The binder covers a largely helical surface of the nucleoid-associated protein CMQ51_06475, from unclassified Gammaproteobacteria. This surface runs along the target's N-terminal helical stretch and across to a later helix and the C-terminal tail. The binder is an 81-residue minibinder with three helices. All structures and binding effects described here are computed predictions, not measurements.

Target sequence: MKELGKMLRQAKEMQNNVKNTQKELEKTIINAESKNGFIKLEISCSHKIKSISIEDESLQDKIQLEKCFIEAFNDANKKIDKETKSKMSGVAGGILPPNFKLPF

Starting binder: NFVEEAAKGETAEEIEEVLRELKELIESAIRRIKEVMKNIGDPSARIELRLLKFYLQILLSLYVELKIVYERRRREEERRN

Each step changes binder residues in the best design so far and is compared with that design.

## Step 1

S44K+I47L+Y55H alters helix 3. S44 hydrogen-bonds to target Q22 and E26, and I47 touches target Q22, L25 and S46. Y55 lies against target M14, Q15 and V18 and hydrogen-bonds to the A11 backbone.

The changes are predicted to destabilize the complex and are dropped. L47 keeps the same partners, but K44 loses the side-chain hydrogen bonds and H55 no longer reaches target A11 or V18. Either loss could contribute.

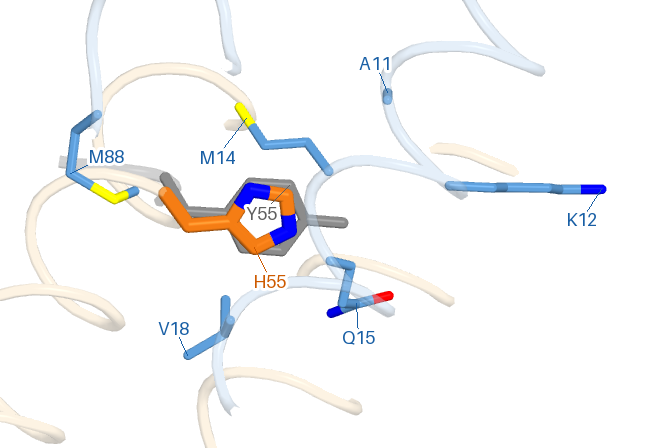
Y55H beside target A11, M14, Q15 and V18, with the old side chain gray, the new one orange and target residues blue. In every panel, a dashed line is a polar contact in that particular model; a bond that most other predictions lack is treated as absent in the text.

## Step 2

In V36A+Y55R+S61M, V36 in helix 2 has no lasting target contact, Y55 sits as before, and S61 in helix 3 grazes target F100.

The result is a stronger predicted binder, and all three changes are carried forward. R55 retains target M14, Q15 and V18, now hydrogen-bonding to Q15, while M61 rests on target F100. Added nonpolar contact with the tail may help, though no change is tested alone.

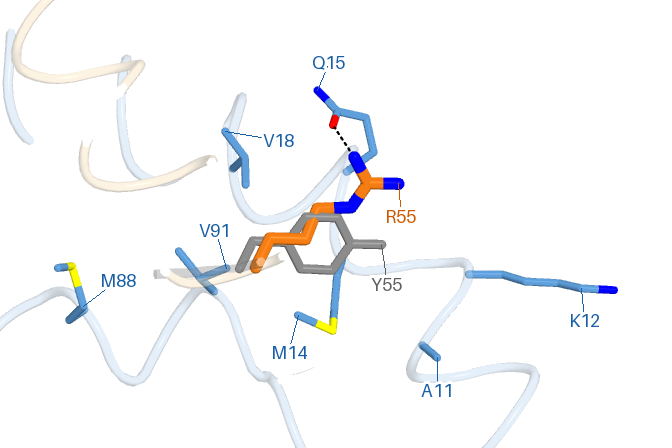
Y55R near target M14, Q15 and V18.

## Step 3

R50Y+L62W replaces two helix 3 residues: R50, which forms a salt bridge with target D81 and touches T84, and L62, which contacts target I95.

The variant is expected to associate far less readily and is discarded. Y50 meets target T84, M88 and F104 but cannot form the salt bridge. W62 trades target I95 for M7, Q10, A11 and M14. The lost charge pair or the indole's bulk may outweigh these new contacts.

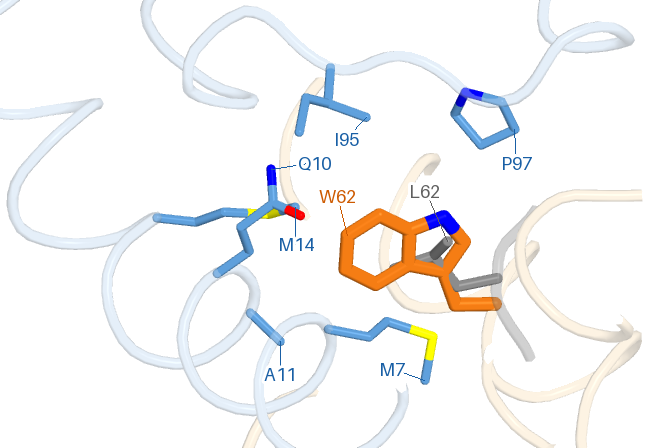
L62W among target M7, Q10, A11, M14 and I95.

## Step 4

A7M+R50N changes A7 in helix 1, which only brushes target L4, and R50, the partner of target D81.

The predicted outcome is a greatly destabilized complex, so neither change stays. No reliable bound arrangement emerges. Asparagine is short and neutral, so the missing salt bridge is again a suspect.

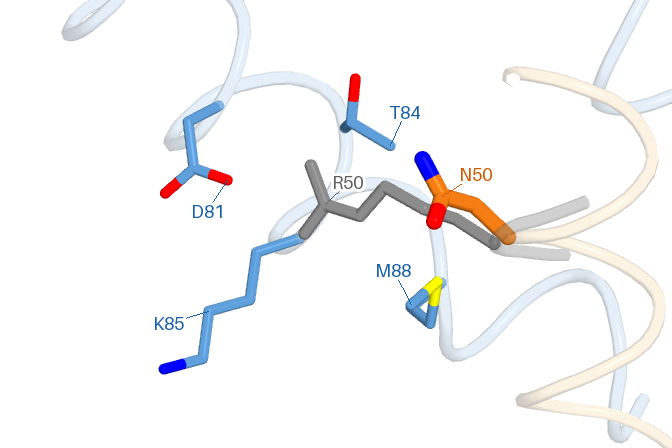
R50N, overlaid on the earlier design's pose, near target D81, T84 and K85.

## Step 5

R32M+R50Y+L51K involves R32 in helix 2, which leans on target Q15, along with R50 and its neighbor L51. That leucine nestles among target V18, T21, Q22, L25 and V91.

These changes leave a much weaker predicted binder, with no dependable placement, and are dropped. Besides removing the salt bridge, they probably force a charge into a largely nonpolar site.

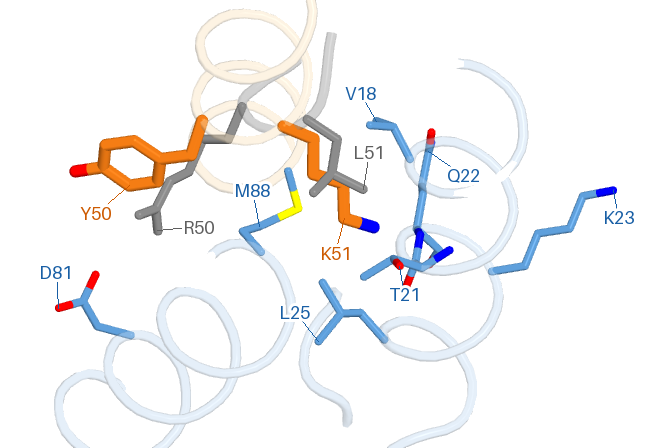
L51K and R50Y with target V18, T21, Q22, L25 and D81.

## Step 6

In F2Y+R32K+L62K, F2 in helix 1 lies on target L96, P97 and F100, R32 on target Q15, and L62 on target I95.

Modelled association is far poorer, and the variant is set aside. Its position on the target is uncertain, but a hydroxyl at binder position 2 and a charge at 62 plausibly suit the greasy tail poorly.

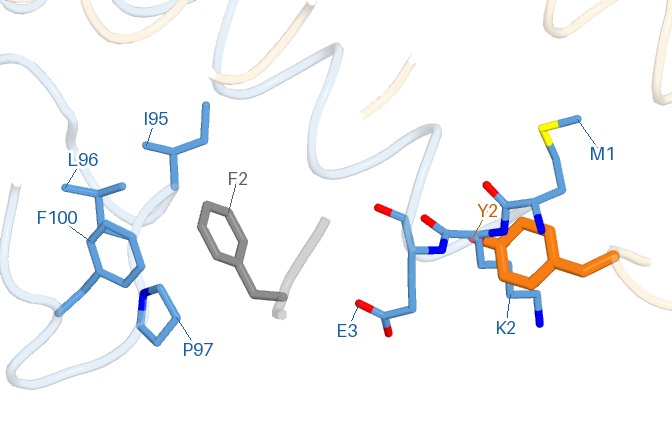
F2Y, overlaid on the earlier design's pose, near target I95, L96, P97 and F100.

## Step 7

I47L+E48R changes adjacent helix 3 residues. I47 now touches target L25, and E48 touches target Q22.

The pair is predicted to stabilize the complex and is kept. L47 reaches target Q22 and S46 as well as L25, while R48 stays on Q22. Leucine may fit better, but it also appears in the unsuccessful step 1, so the charge reversal or that step's other changes may explain the difference.

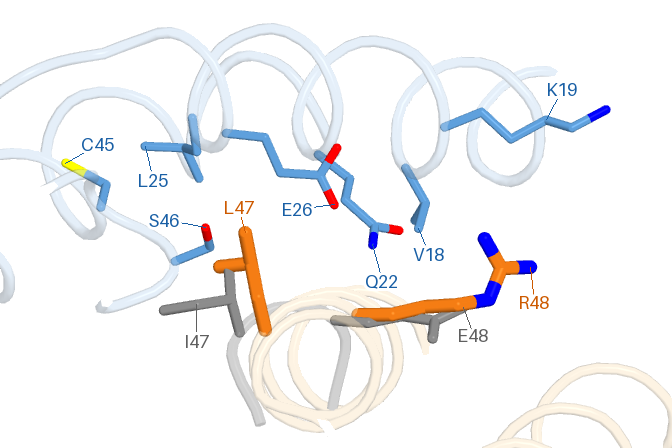
I47L and E48R beside target Q22, L25 and S46.

## Step 8

F2D+E10Q+L25R affects F2, on target I95, L96, P97 and F100; the loop residue E10, on target L4; and L25 in helix 2, on target A11 and K12.

The binder comes out much weaker in prediction, with no trustworthy pose, and the changes are dropped. Aspartate likely cannot replace a ring against nonpolar residues, and arginine may be repelled by target K12.

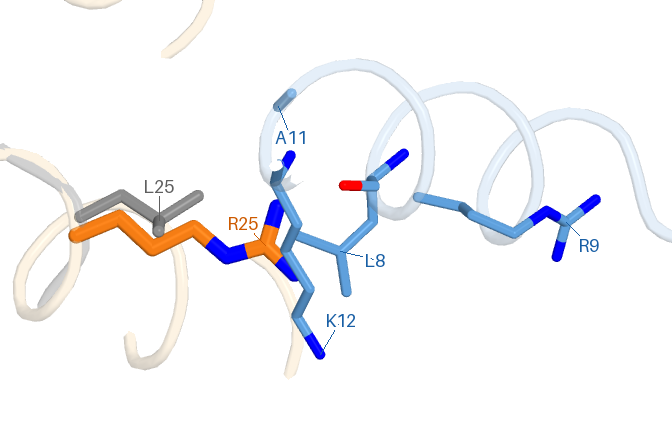
L25R, overlaid on the earlier design's pose, near target L8, A11 and K12.

## Step 9

In L25Q+R32D+L51K, binder L25 contacts target A11 and K12, R32 hydrogen-bonds to target Q15, and L51 occupies the site around target V18 and V91.

This variant is expected to bind far less readily and is not kept. The model cannot place it with confidence. Making two interface leucines polar probably removes important hydrophobic packing.

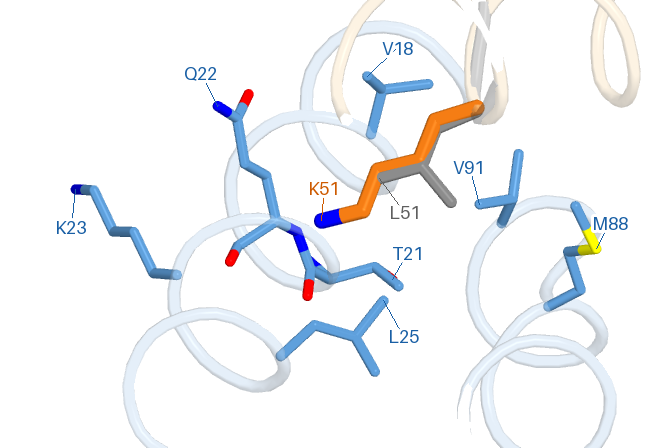
L51K, overlaid on the earlier design's pose, among target V18, T21, Q22 and V91.

## Step 10

P43G+R55Q+Q57R lies in helix 3. P43 skims target S46, R55 covers target M14, Q15 and V18, and Q57 touches target F104.

The predicted outcome is a more stable complex, and all three changes are carried forward. G43 remains marginal, and Q55 keeps target M14 and V18. R57 rests on target P103 and hydrogen-bonds to its backbone, which may secure the tail enough to offset contacts lost by binder F2 and L22.

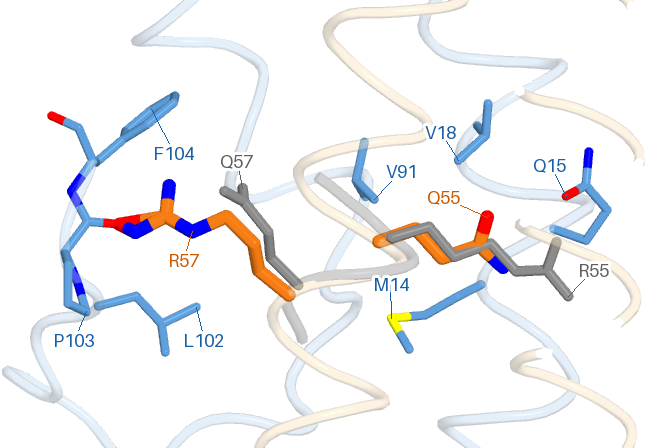
R55Q and Q57R with target M14, V18, P103 and F104.

## Step 11

I15Y+Q55M+L62W changes I15 in helix 2, which grazes target L4; Q55, on target M14 and V18; and L62, between target M7 and I95.

The changes make a much weaker predicted binder and are discarded. Y15 contacts target L4 and M55 adds Q15. As in step 3, W62 spreads over target M7, Q10, A11 and M14 and loses I95, which suggests tryptophan is too large here.

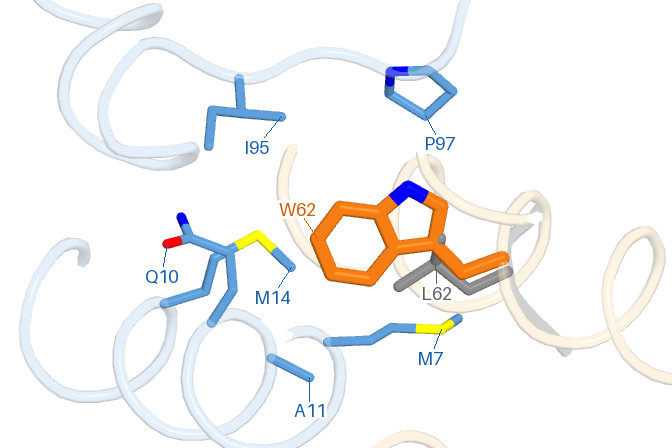
L62W among target M7, A11, M14, I95 and P97.

## Step 12

In K8R+I58L+L62Q, the loop residue K8 brushes target M1. I58 in helix 3 touches target M14, A92, L96 and L102, and L62 touches target M7 and I95.

Association is computed to be far less favorable, and nothing is kept. R8 finds no lasting partner, L58 exchanges target L96 and L102 for F100, and Q62 loses target I95. A poorer hydrophobic fit against the tail is the likely cause.

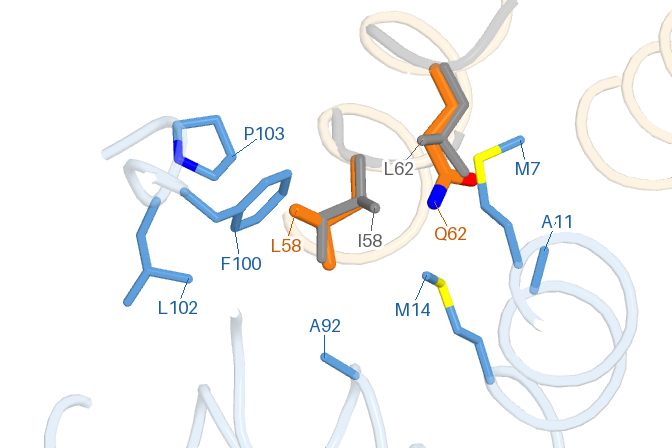
I58L and L62Q near target M7, M14, A92, F100 and L102.

## Step 13

S44R+L51D+I58E replaces S44, which hydrogen-bonds to target Q22 and E26; L51, which spans target V18, T21, Q22, M88 and V91; and I58, between target M14 and the tail.

The set is predicted to destabilize the complex severely and is dropped. No credible pose results, probably because burying carboxylates in nonpolar sites is costly.

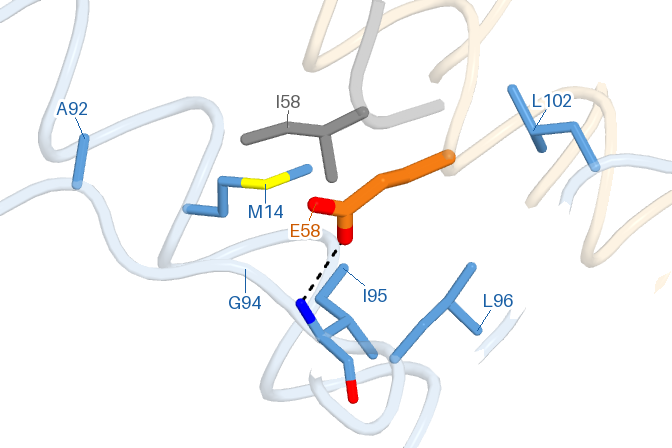
I58E near target M14, A92, L96 and L102.

## Step 14

E14Q+R79A changes residues in helices 2 and 3 that have no persistent target contact.

It leaves a binder predicted to be about equally good, and the best design so far stands. Q14 just reaches target M1 and A79 stays clear, consistent with peripheral positions.

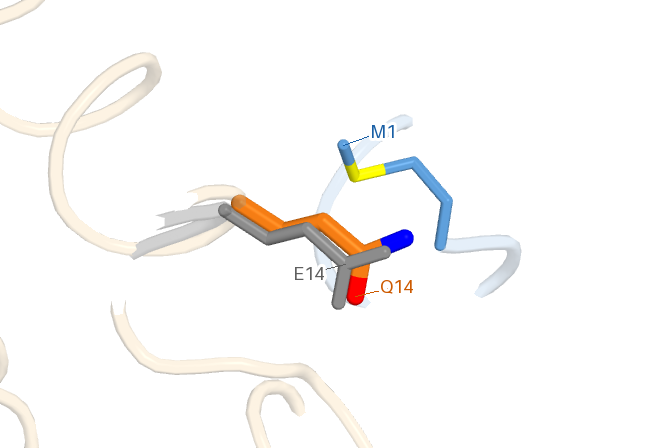
E14Q near target M1.

## Step 15

In V18A+L52P+L62Q, binder V18 in helix 2 contacts target L4 and L8, L52 in helix 3 contacts target V18, and L62 contacts target M7 and I95.

The variant is expected to associate much less readily and is set aside. A18 keeps its partners, but P52 and Q62 only graze the target, and binder S44 loses its hydrogen bonds. Proline may distort helix 3, compounding the loss of L62.

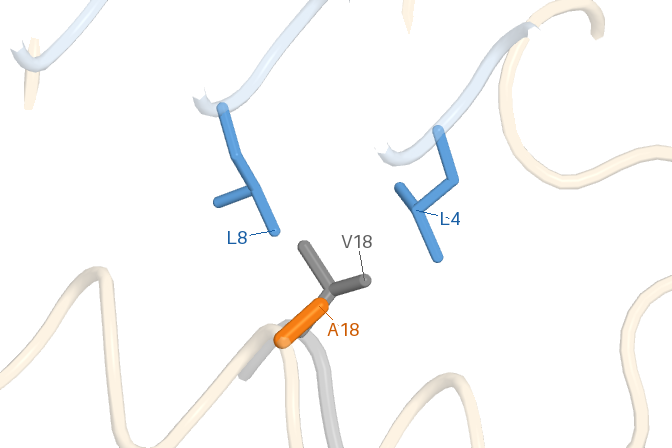
V18A beside target L4 and L8.

## Step 16

E21R+F54L+R57V changes E21 in helix 2, which touches target L8 and forms a salt bridge with K12. F54 in helix 3 lies on target M88, V91 and L102, and R57 bonds to the target P103 backbone.

The predicted outcome is a less stable complex, so the changes are dropped. L54 keeps its partners and adds target F104. However, R21 puts a like charge beside target K12 and V57 loses the hydrogen bond, and either could explain the decline.

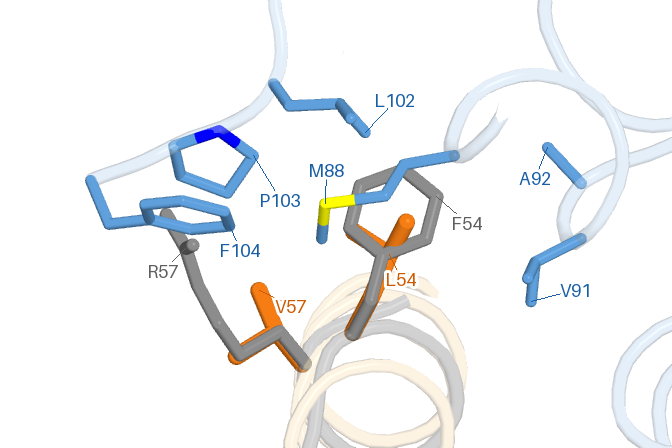
F54L and R57V with target M88, V91, L102, P103 and F104.

## Step 17

In E10V+E78A, E10 touches target M1 and L4 and hydrogen-bonds to the M1 backbone, while E78 in helix 3 has no lasting contact.

Predicted binding is about as strong as before, and the changes are not adopted. V10 still touches both target residues, so the hydrogen bond seems dispensable, or is offset by small contact gains nearby.

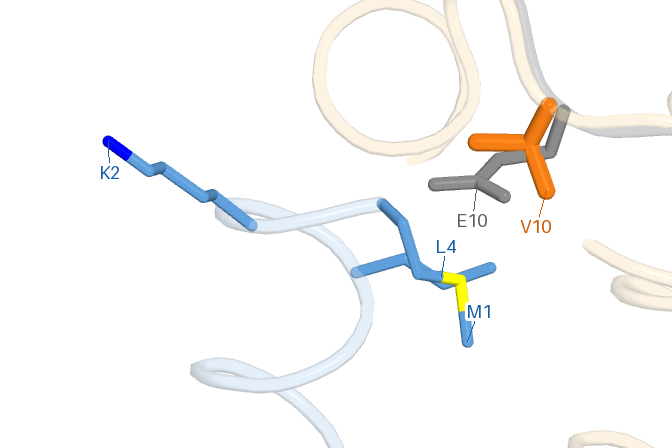
E10V beside target M1 and L4.

## What the target favors

The best design overall comes from step 10 and carries V36A+P43G+I47L+E48R+Y55Q+Q57R+S61M. It is predicted to bind far better than the start, with a confidently modelled interface.

Final binder: NFVEEAAKGETAEEIEEVLRELKELIESAIRRIKEAMKNIGDGSARLRLRLLKFQLRILLMLYVELKIVYERRRREEERRN

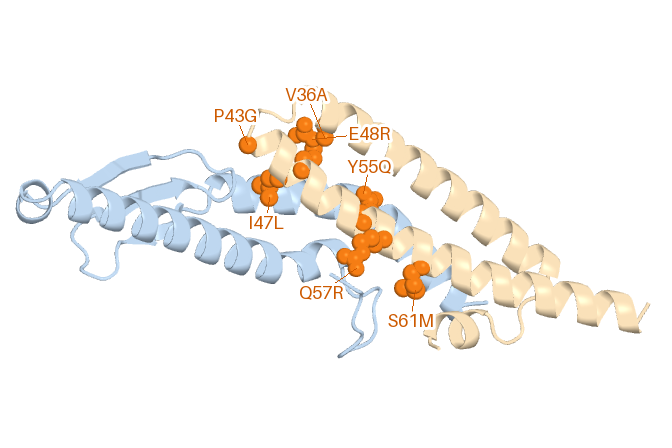
The whole final complex, with the target pale blue, the binder pale orange and side chains that differ from the start as orange spheres.

Because changes always come in groups, individual preferences are inferences. The predictions favor a hydrophobic face on helix 3: L51 against target V18, M88 and V91, I58 against target M14 and L96, and L62 between target M7 and I95. Binder F2 and M61 cover target F100, while binder L25 and L47 add nonpolar contact with the target's N-terminal helical stretch.

Around this core, they favor matched polar partners: binder R50 with target D81, binder E21 with target K12, binder S44 with target Q22 and E26, and binder R57 with the target P103 backbone. Binder position 55 accommodates arginine or glutamine, and positions 10, 14, 78 and 79 appear tolerant.

They disfavor charged or polar replacements at binder positions 2, 25, 51, 58 and 62, tryptophan at 62, proline in the middle of helix 3, and loss of either salt bridge.